Antibody mutations at the surface of a BolA-like protein

The surface our antibody covers is mostly helical, with adjoining loops and a short piece of strand. It belongs to a BolA-like protein from Opisthokonta, and it mixes charged side chains with polar and hydrophobic ones.

Here is the target: MDALTADYLHKVIAERLEANLVQVQDMSGGCGLAFAVIIVSPIFQGKNKLMRHRLVNNALKQEMNSIHAFTQKVFTPEEWELQKVNYEN

And here is the antibody Fv we start from: VH: EVQLVQSGAEVKKPGASVKVSCKASGYTFTDYQMHWVRQAPGQGLEWMGRIRPIDGDTNYAQKFQGRVTMTRDTSISTAYMELSRLRSDDTAVYYCARGGLDYWGQGTLVTVSS VL: QSVLTQPPSVSEAPRQRVTISCSGSSSNIGSLGAHWYQQLPGKAPKLLIYYDDQRPAGVSDRFSGSKSGTSASLAISGLQSEDEADYYCAAIDVNILRRVFGGGTKLTVL

Modelled complex:
């Protein structure tokens, strides 16, 4: 089994969570062991932070077997409009 | 209020192409994916693909790869789906639906007949 | 045929309760849950339930959803003639990488 890539995670996150914005950073120097993600999707509407994280983890259940550390920040599109200034650098 | 308004019905001959438009209002167009779903007469719903309006990225169902092109014009909040080399089994109602599939256009009937 | 399996039709009397089942798998309903759409004759589908049991604003609480394992259920209480429609379940399949639909269930109110 090949190591996970940021491009692969970007694709599966975008499709499985119907996300309009996905940012994926490999925090392990390209080894595919640690990732930080930002996910903007309407599917998070009406869900608290715990439920949102559970949804993402369920969507990536198979990939999580290969990931040592996974940090996620998740937003609805409306929340993202308020927060994006903090991530535009 | 969210609205998706599609272009009108079309009648086409086999071998032709059709381009259906979907104009969005009531929300920020670039914040949501736009999906295209069709429904043949008496049949269920069939996902065709989606476009991401902010950057134009597309993902097409394999069945339509090579025949479908999804585009958008962000200046007028409009998505487009073009299907080429039409055949009679492409006769269907074509819907646009925004990401989450919570709002749908009214549908566009495309009839392909000789 | 459909990735998600629904009965082709159900019927029930006015004011009664009906349930419509949807059978899927661990890669769809079991992973990300189920959604339900109402399609009135000649109309576009309308979202009734998302992520198993959530109702969008404007959807009557006569409609409710549930999930058990890889199967989902839509319940409609207080049946009205206006509820006669086709009902579709849907789910995102993590392997197919897209939303998949059931074949639809025609509801008749007798």
């Amino acid at each position: 089994m090949d190591a996970l890539t940021a491009d692969y995670l970007h694709k599966v996150i975008a499709e499985r969570l119907e996300a309009n914005l996905v940012q994926v950073q490999d925090m392990s120097g390209g080894c595919g062991l640690a990732f930080a993600v930002i996910i903007v999707s309407p599917i998070f509407q009406g869900k608290n932070k715990l439920m949102r994280h559970r949804l993402v983890n369920n969507a990536l259940k198979q990939e999580m077997n290969s990931i040592h550390a996974f940090t996620q920040k998740v937003f609805t599109p409306e929340e993202w409009e308020l927060q994006k200034v903090n991530y535009e650098n | 209020e969210v609205q998706l308004v599609q272009s009108g019905a079309e009648v086409k001959k086999p071998g032709a192409s059709v381009k259906v438009s979907c104009k969005a209002s009531g929300y920020t167009f670039t914040d949501y994916q736009m999906h295209w779903v069709r429904q043949a007469p008496g049949q269920g719903l069939e996902w065709m693909g989606r476009i991401r309006p902010i950057d134009g990225d597309t993902n097409y169902a394999q069945k339509f790869q090579g025949r479908v092109t999804m585009t958008r014009d962000t200046s007028i909040s409009t998505a487009y789906m073009e299907l080429s080399r039409l055949r009679s089994d492409d006769t269907a109602v074509y819907y646009c639906a925004r990401g989450g599939l919570d709002y749908w256009g009214q549908g566009t009937l495309v009839t392909v007949s000789s | 045929q459909s990735v998600l399996t629904q009965p082709p039709s159900v019927s029930e009397a006015p004011r009664q309760r009906v349930t419509i089942s949807c059978s899927g798998s661990s890669s769809n309903i079991g992973s990300l849950g189920a959604h339900w759409y109402q399609q009135l004759p000649g109309k576009a589908p309308k979202l009734l339930i998302y992520y198993d049991d959530q109702r969008p604003a404007g959807v009557s609480d006569r409609f409710s959803g549930s999930k058990s394992g890889t199967s989902a259920s839509l319940a409609i209480s207080g049946l009205q003639s206006e509820d006669e429609a086709d009902y579709y379940c849907a789910a995102i399949d993590v392997n197919i990488l897209r939303r998949v639909f059931g074949g639809g269930t025609k509801l008749t109110v007798l």

Heavy-chain residues carry the prefix H:, light-chain residues carry L:, and target residues have no prefix. Numbering runs sequentially along each chain. Every structure here is computed, and every effect on binding is a judgment drawn from how the modelled interface scores, with nothing measured.

At the outset, the heavy chain meets the target at Glu15, from Glu18 to Asn20, and around Pro42 and Pro77. The light chain covers Arg16 and its neighbours and reaches the helix bearing Leu55. Each round makes a mutation in the working design, meaning the best one so far.

Round 1. We change L:Leu97 to Arg, in CDR-L3, and predicted binding is reduced. The leucine rests against Glu15 and Arg16. Arginine still lies along Glu15, but it brings a positive charge close to Arg16. That repulsion probably outweighs the contacts the heavy chain picks up at Asn20, and we keep the leucine.

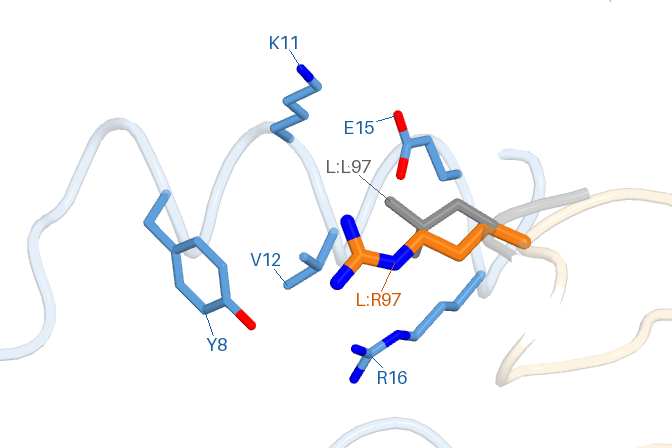
L:Leu97 to Arg, with the old side chain in gray, the new one in orange, and target residues including Val12, Glu15 and Arg16 in blue. Throughout, dashed lines are the polar contacts of just the one model drawn; a bond that most other predictions lack is treated as absent in the text.

Round 2. In CDR-H2, H:Pro53 to Tyr ranks worse than the working design. The proline has no consistent contact with the target, and tyrosine only grazes Asn20. Meanwhile H:Gln33 loses its hydrogen bond to the Ala14 backbone, and the H:Gly100 backbone loses its bond to Glu18. Proline may therefore matter by shaping the loop, and it stays.

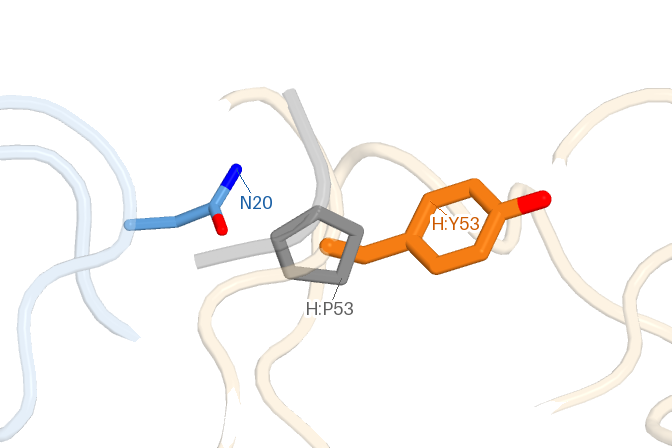
H:Pro53 to Tyr, beside the target's Asn20.

Round 3. The mutation L:Ile92 to Phe, in CDR-L3, scores far below the working design. Isoleucine sits against Arg16 and Glu18. With phenylalanine, the antibody cannot be placed reliably on the target, so we have no new contacts to read. A rigid ring may simply not fit this space. We set it aside.

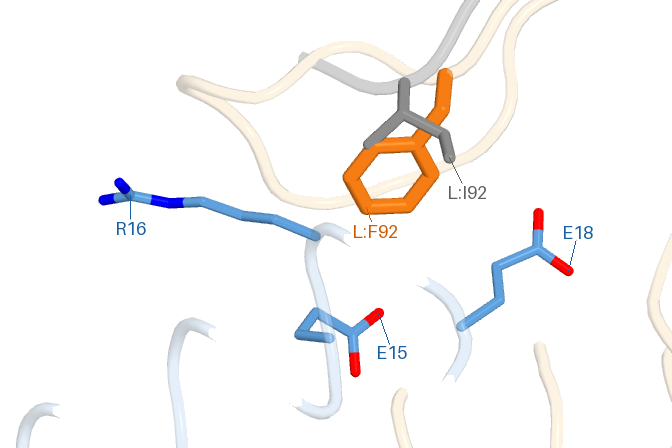
L:Ile92 to Phe, with Glu15, Arg16 and Glu18 of the target.

Round 4. With H:Ile54 to Asn, in CDR-H2, predicted binding is essentially unchanged. Isoleucine hardly reaches Asn20, whereas asparagine hydrogen-bonds to both its backbone and its side chain. Why no gain? Polar groups give up bonds to water when they pair, so the exchange may be about even. The working design keeps isoleucine.

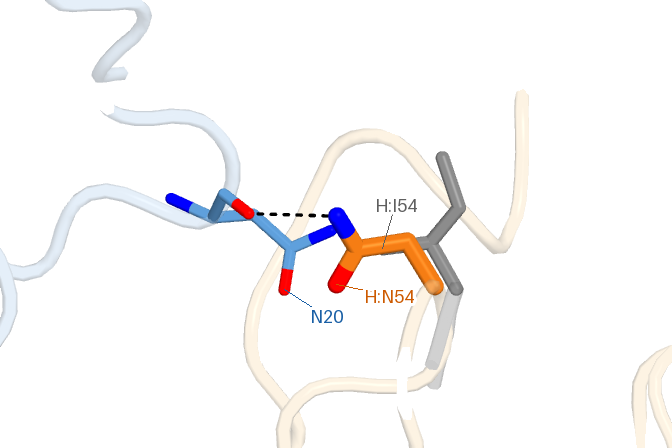
H:Ile54 to Asn, next to the target's Asn20.

Round 5. Over in CDR-L1, L:Ser31 to Met ranks about level with the working design. Serine hydrogen-bonds to the backbone of Asn58, while methionine lies against Asn58 and Lys61 on the same helix. The added packing seems to make up for the lost bond and no more, so serine remains.

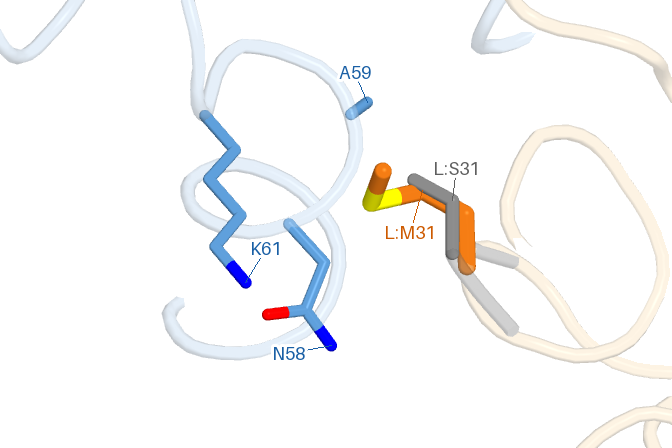
L:Ser31 to Met, with target residues Asn58, Ala59 and Lys61.

Round 6. Changing H:Gly99 to Phe, in CDR-H3, is predicted to impair binding. Glycine just brushes Glu18 and Pro42, and the new ring presses against both, as well as Ile43. However, the backbone bond from H:Gly100 to Glu18 disappears, and H:Gln33 loses its bond to Ala14 and its packing against Ala19. The ring apparently makes room by displacing its neighbours, and we stay with glycine.

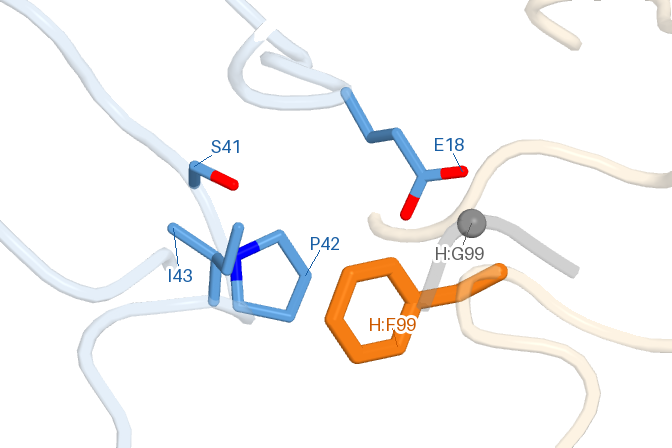
H:Gly99 to Phe, shown with the target's Glu18, Pro42 and Ile43.

Round 7. One residue along, H:Gly100 to Tyr is expected to reduce affinity. The backbone hydrogen bond to Glu18 survives, and the ring adds contact with Ile43. Elsewhere L:Leu97 gains Lys11, but packing is lost between H:Tyr32 and Pro77, H:Gln33 and Ala19, and L:Leu32 and Leu55. Such scattered changes suggest that a side chain this large shifts how the antibody sits. We leave it out.

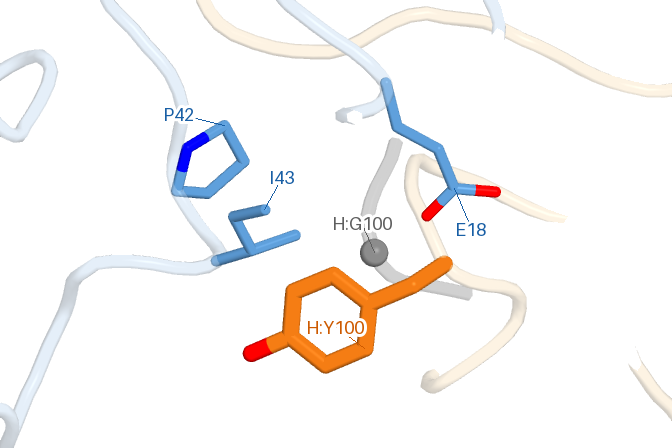
H:Gly100 to Tyr, near target residues Glu18, Pro42 and Ile43.

Round 8. Now we take H:Arg52 to Glu, in CDR-H2, and the variant ranks far worse. Arginine lies against Asn20; with glutamate, the prediction settles on no dependable arrangement of the complex. Plausibly, the shorter side chain gives up that packing while adding negative charge near a stretch that already holds Glu15 and Glu18. Arginine is retained.

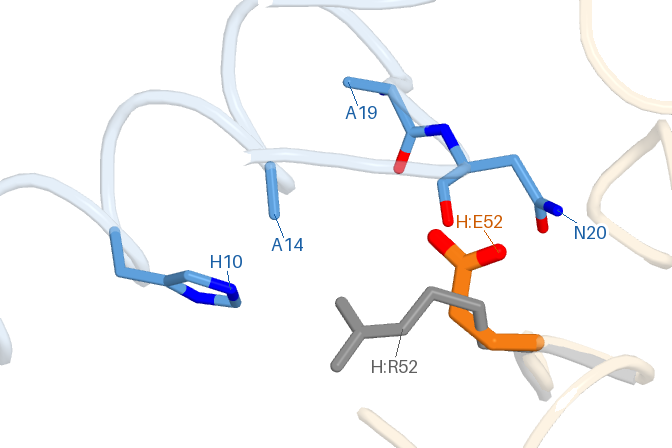
H:Arg52 to Glu, overlaid on the earlier design's pose, with the target's His10, Ala14, Ala19 and Asn20.

Round 9. Back in CDR-H3, H:Gly100 to Val leaves predicted binding about where it is. Valine makes only glancing contact with Glu18, Pro42 and Ile43, and glycine's backbone bond to Glu18 is no longer seen. Tyrosine keeps that bond and ranks worse, so bulk may matter more here than the bond itself. With nothing gained, glycine stays.

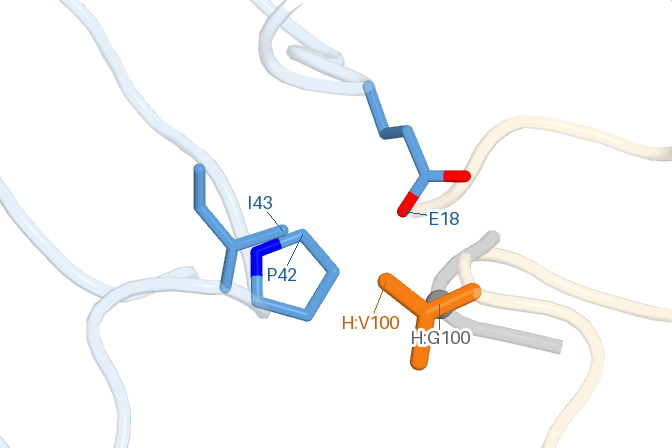
H:Gly100 to Val, with Glu18, Pro42 and Ile43 on the target.

Round 10. In CDR-H1, H:Tyr32 to Arg scores below the working design. Tyrosine leans on Pro42 and Pro77 and hydrogen-bonds to Glu78. Arginine touches the same prolines and forms a salt bridge with Glu78, while L:Tyr51 gains a bond to the Ile43 backbone. These contacts do not explain the drop, though an aromatic face may suit proline rings better. We keep tyrosine.

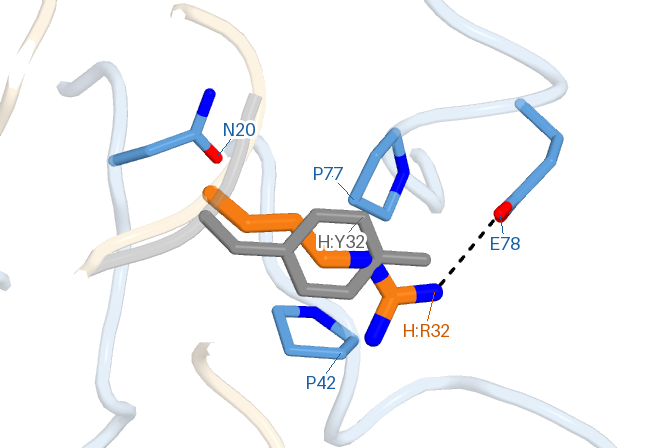
H:Tyr32 to Arg, among target residues Asn20, Pro42, Pro77 and Glu78.

Round 11. When we change L:Leu32 to Trp, in CDR-L1, predicted binding is sharply reduced. Leucine nestles against Arg16, Leu55 and Ala59, all on helices. The tryptophan variant yields no trustworthy model of the complex, so we can only infer that its broad ring is too large for this spot. Leucine holds its place.

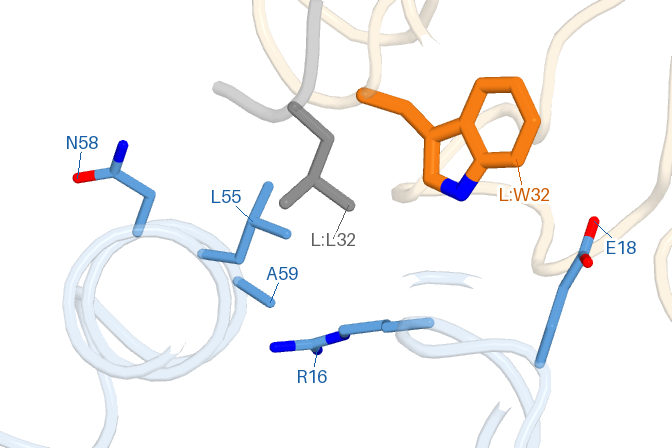
L:Leu32 to Trp, with target residues including Arg16, Leu55 and Ala59.

Round 12. Returning to CDR-L3, L:Ile92 to Met is predicted to improve binding. Methionine keeps isoleucine's contacts with Arg16 and Glu18 and extends to Glu15. L:Arg99 also comes to rest against Glu18, although H:Gln33 loses its bond to the Ala14 backbone. A flexible, unbranched side chain can probably follow the carbon stems of these charged residues in a way phenylalanine cannot. This variant becomes the working design.

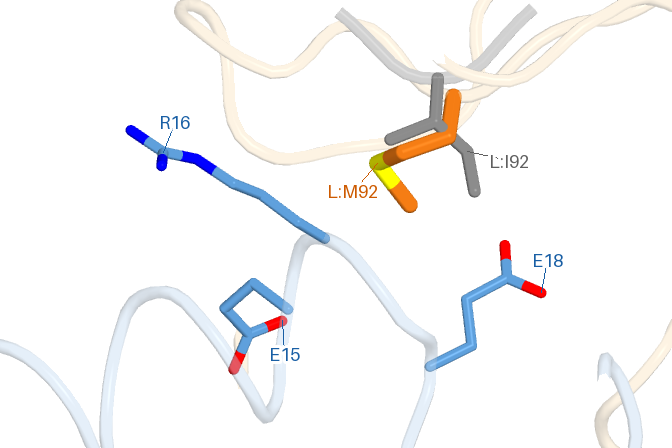
L:Ile92 to Met, alongside the target's Glu15, Arg16 and Glu18.

Round 13. On that background, H:Gln33 to Phe, in CDR-H1, is expected to enhance affinity. Glutamine touches Glu18 and Ala19 and hydrogen-bonds to the Ala19 backbone, whereas phenylalanine lies against Glu18 alone. Hydrogen bonds appear from H:His35 to Glu18 and from L:Ser31 to the Asn58 backbone. The backbones of H:Thr30 and H:Asp31 release Asn20, and H:Asp31 no longer sits near the similarly charged Glu81. A better fit around Glu18 and less repulsion may both contribute. We carry this mutation forward.

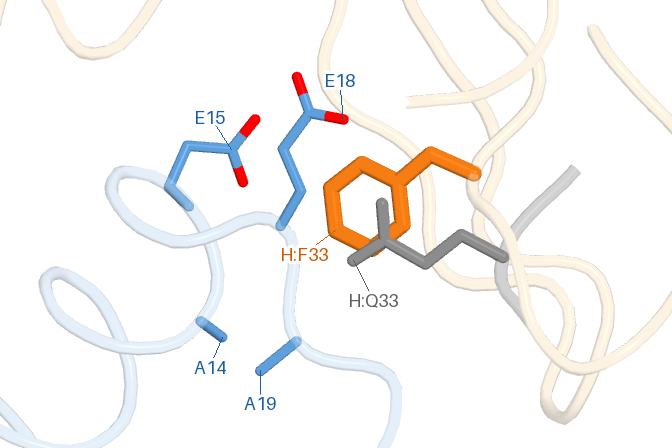
H:Gln33 to Phe, with Ala14, Glu15, Glu18 and Ala19 of the target.

Round 14. In the same loop, H:Asp31 to Ser ranks worse than the updated working design. Both residues touch Pro77, and the serine variant adds a backbone hydrogen bond to Asn20. The contacts offer no clear reason for the decline, and aspartate stays.

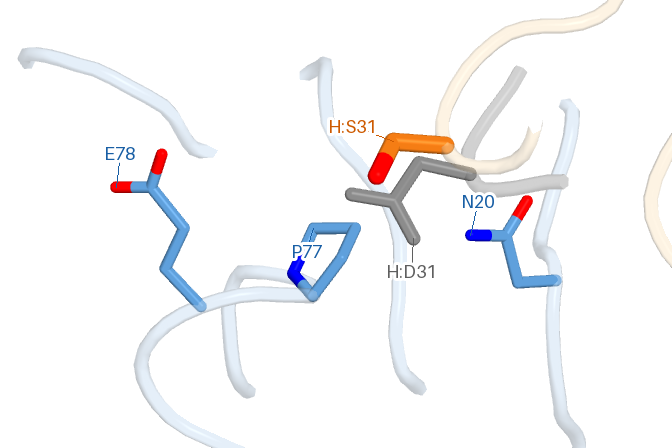
H:Asp31 to Ser, near the target's Asn20, Pro77 and Glu78.

Round 15. With L:Arg99 to Asn, in CDR-L3, predicted binding is roughly unchanged. Arginine forms a salt bridge with Glu18, which the shorter, neutral asparagine scarcely reaches. The bridge seems to add little on balance, perhaps because Glu18 has other polar partners in the working design. We retain arginine.

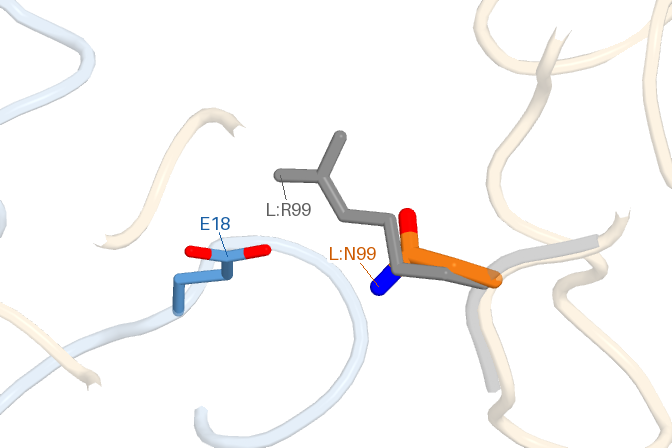
L:Arg99 to Asn, beside the target's Glu18.

The best design overall therefore combines L:Ile92 to Met with H:Gln33 to Phe. It ranks far better than the starting antibody, and its interface is predicted with confidence.

Here is its sequence: VH: EVQLVQSGAEVKKPGASVKVSCKASGYTFTDYFMHWVRQAPGQGLEWMGRIRPIDGDTNYAQKFQGRVTMTRDTSISTAYMELSRLRSDDTAVYYCARGGLDYWGQGTLVTVSS VL: QSVLTQPPSVSEAPRQRVTISCSGSSSNIGSLGAHWYQQLPGKAPKLLIYYDDQRPAGVSDRFSGSKSGTSASLAISGLQSEDEADYYCAAMDVNILRRVFGGGTKLTVL

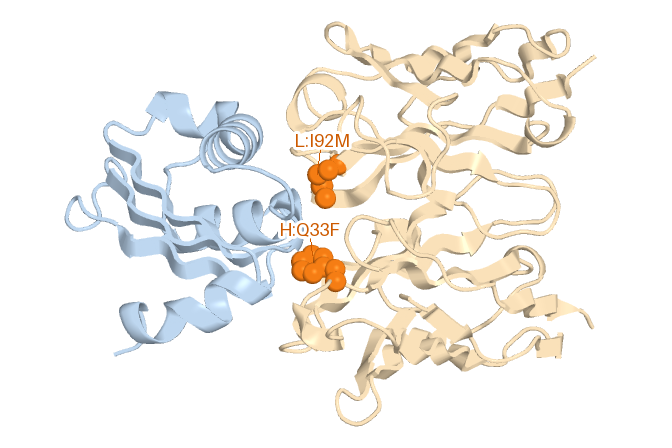
The whole final complex, with the target in pale blue, the antibody in pale orange, and the side chains that differ from the start as orange spheres.

So what does this target want from a binder? The predictions favor a close fit around Glu15, Arg16 and Glu18, combining nonpolar packing with polar partners for the acids. In the final model, flexible L:Met92 joins L:Val94 and L:Leu97 against Arg16, and aromatic H:Phe33 rests on Glu18. H:His35 hydrogen-bonds to Glu18, while H:Arg50 and H:Asn59 engage Glu15, although these positions are not tested by mutation.

Around that centre, the predictions favor a medium-sized hydrophobic residue at L:Leu32, an aromatic ring at H:Tyr32 against Pro42, and the long, positive H:Arg52 beside Asn20, with H:Pro53 and H:Asp31 left in place. They disfavor large rings at L:32, L:92, H:53, H:99 and H:100, positive charge at L:97 next to Arg16, and negative charge at H:52. An extra hydrogen bond or salt bridge is no guarantee of better predicted binding here, so each new contact has to be weighed against what happens across the rest of the interface.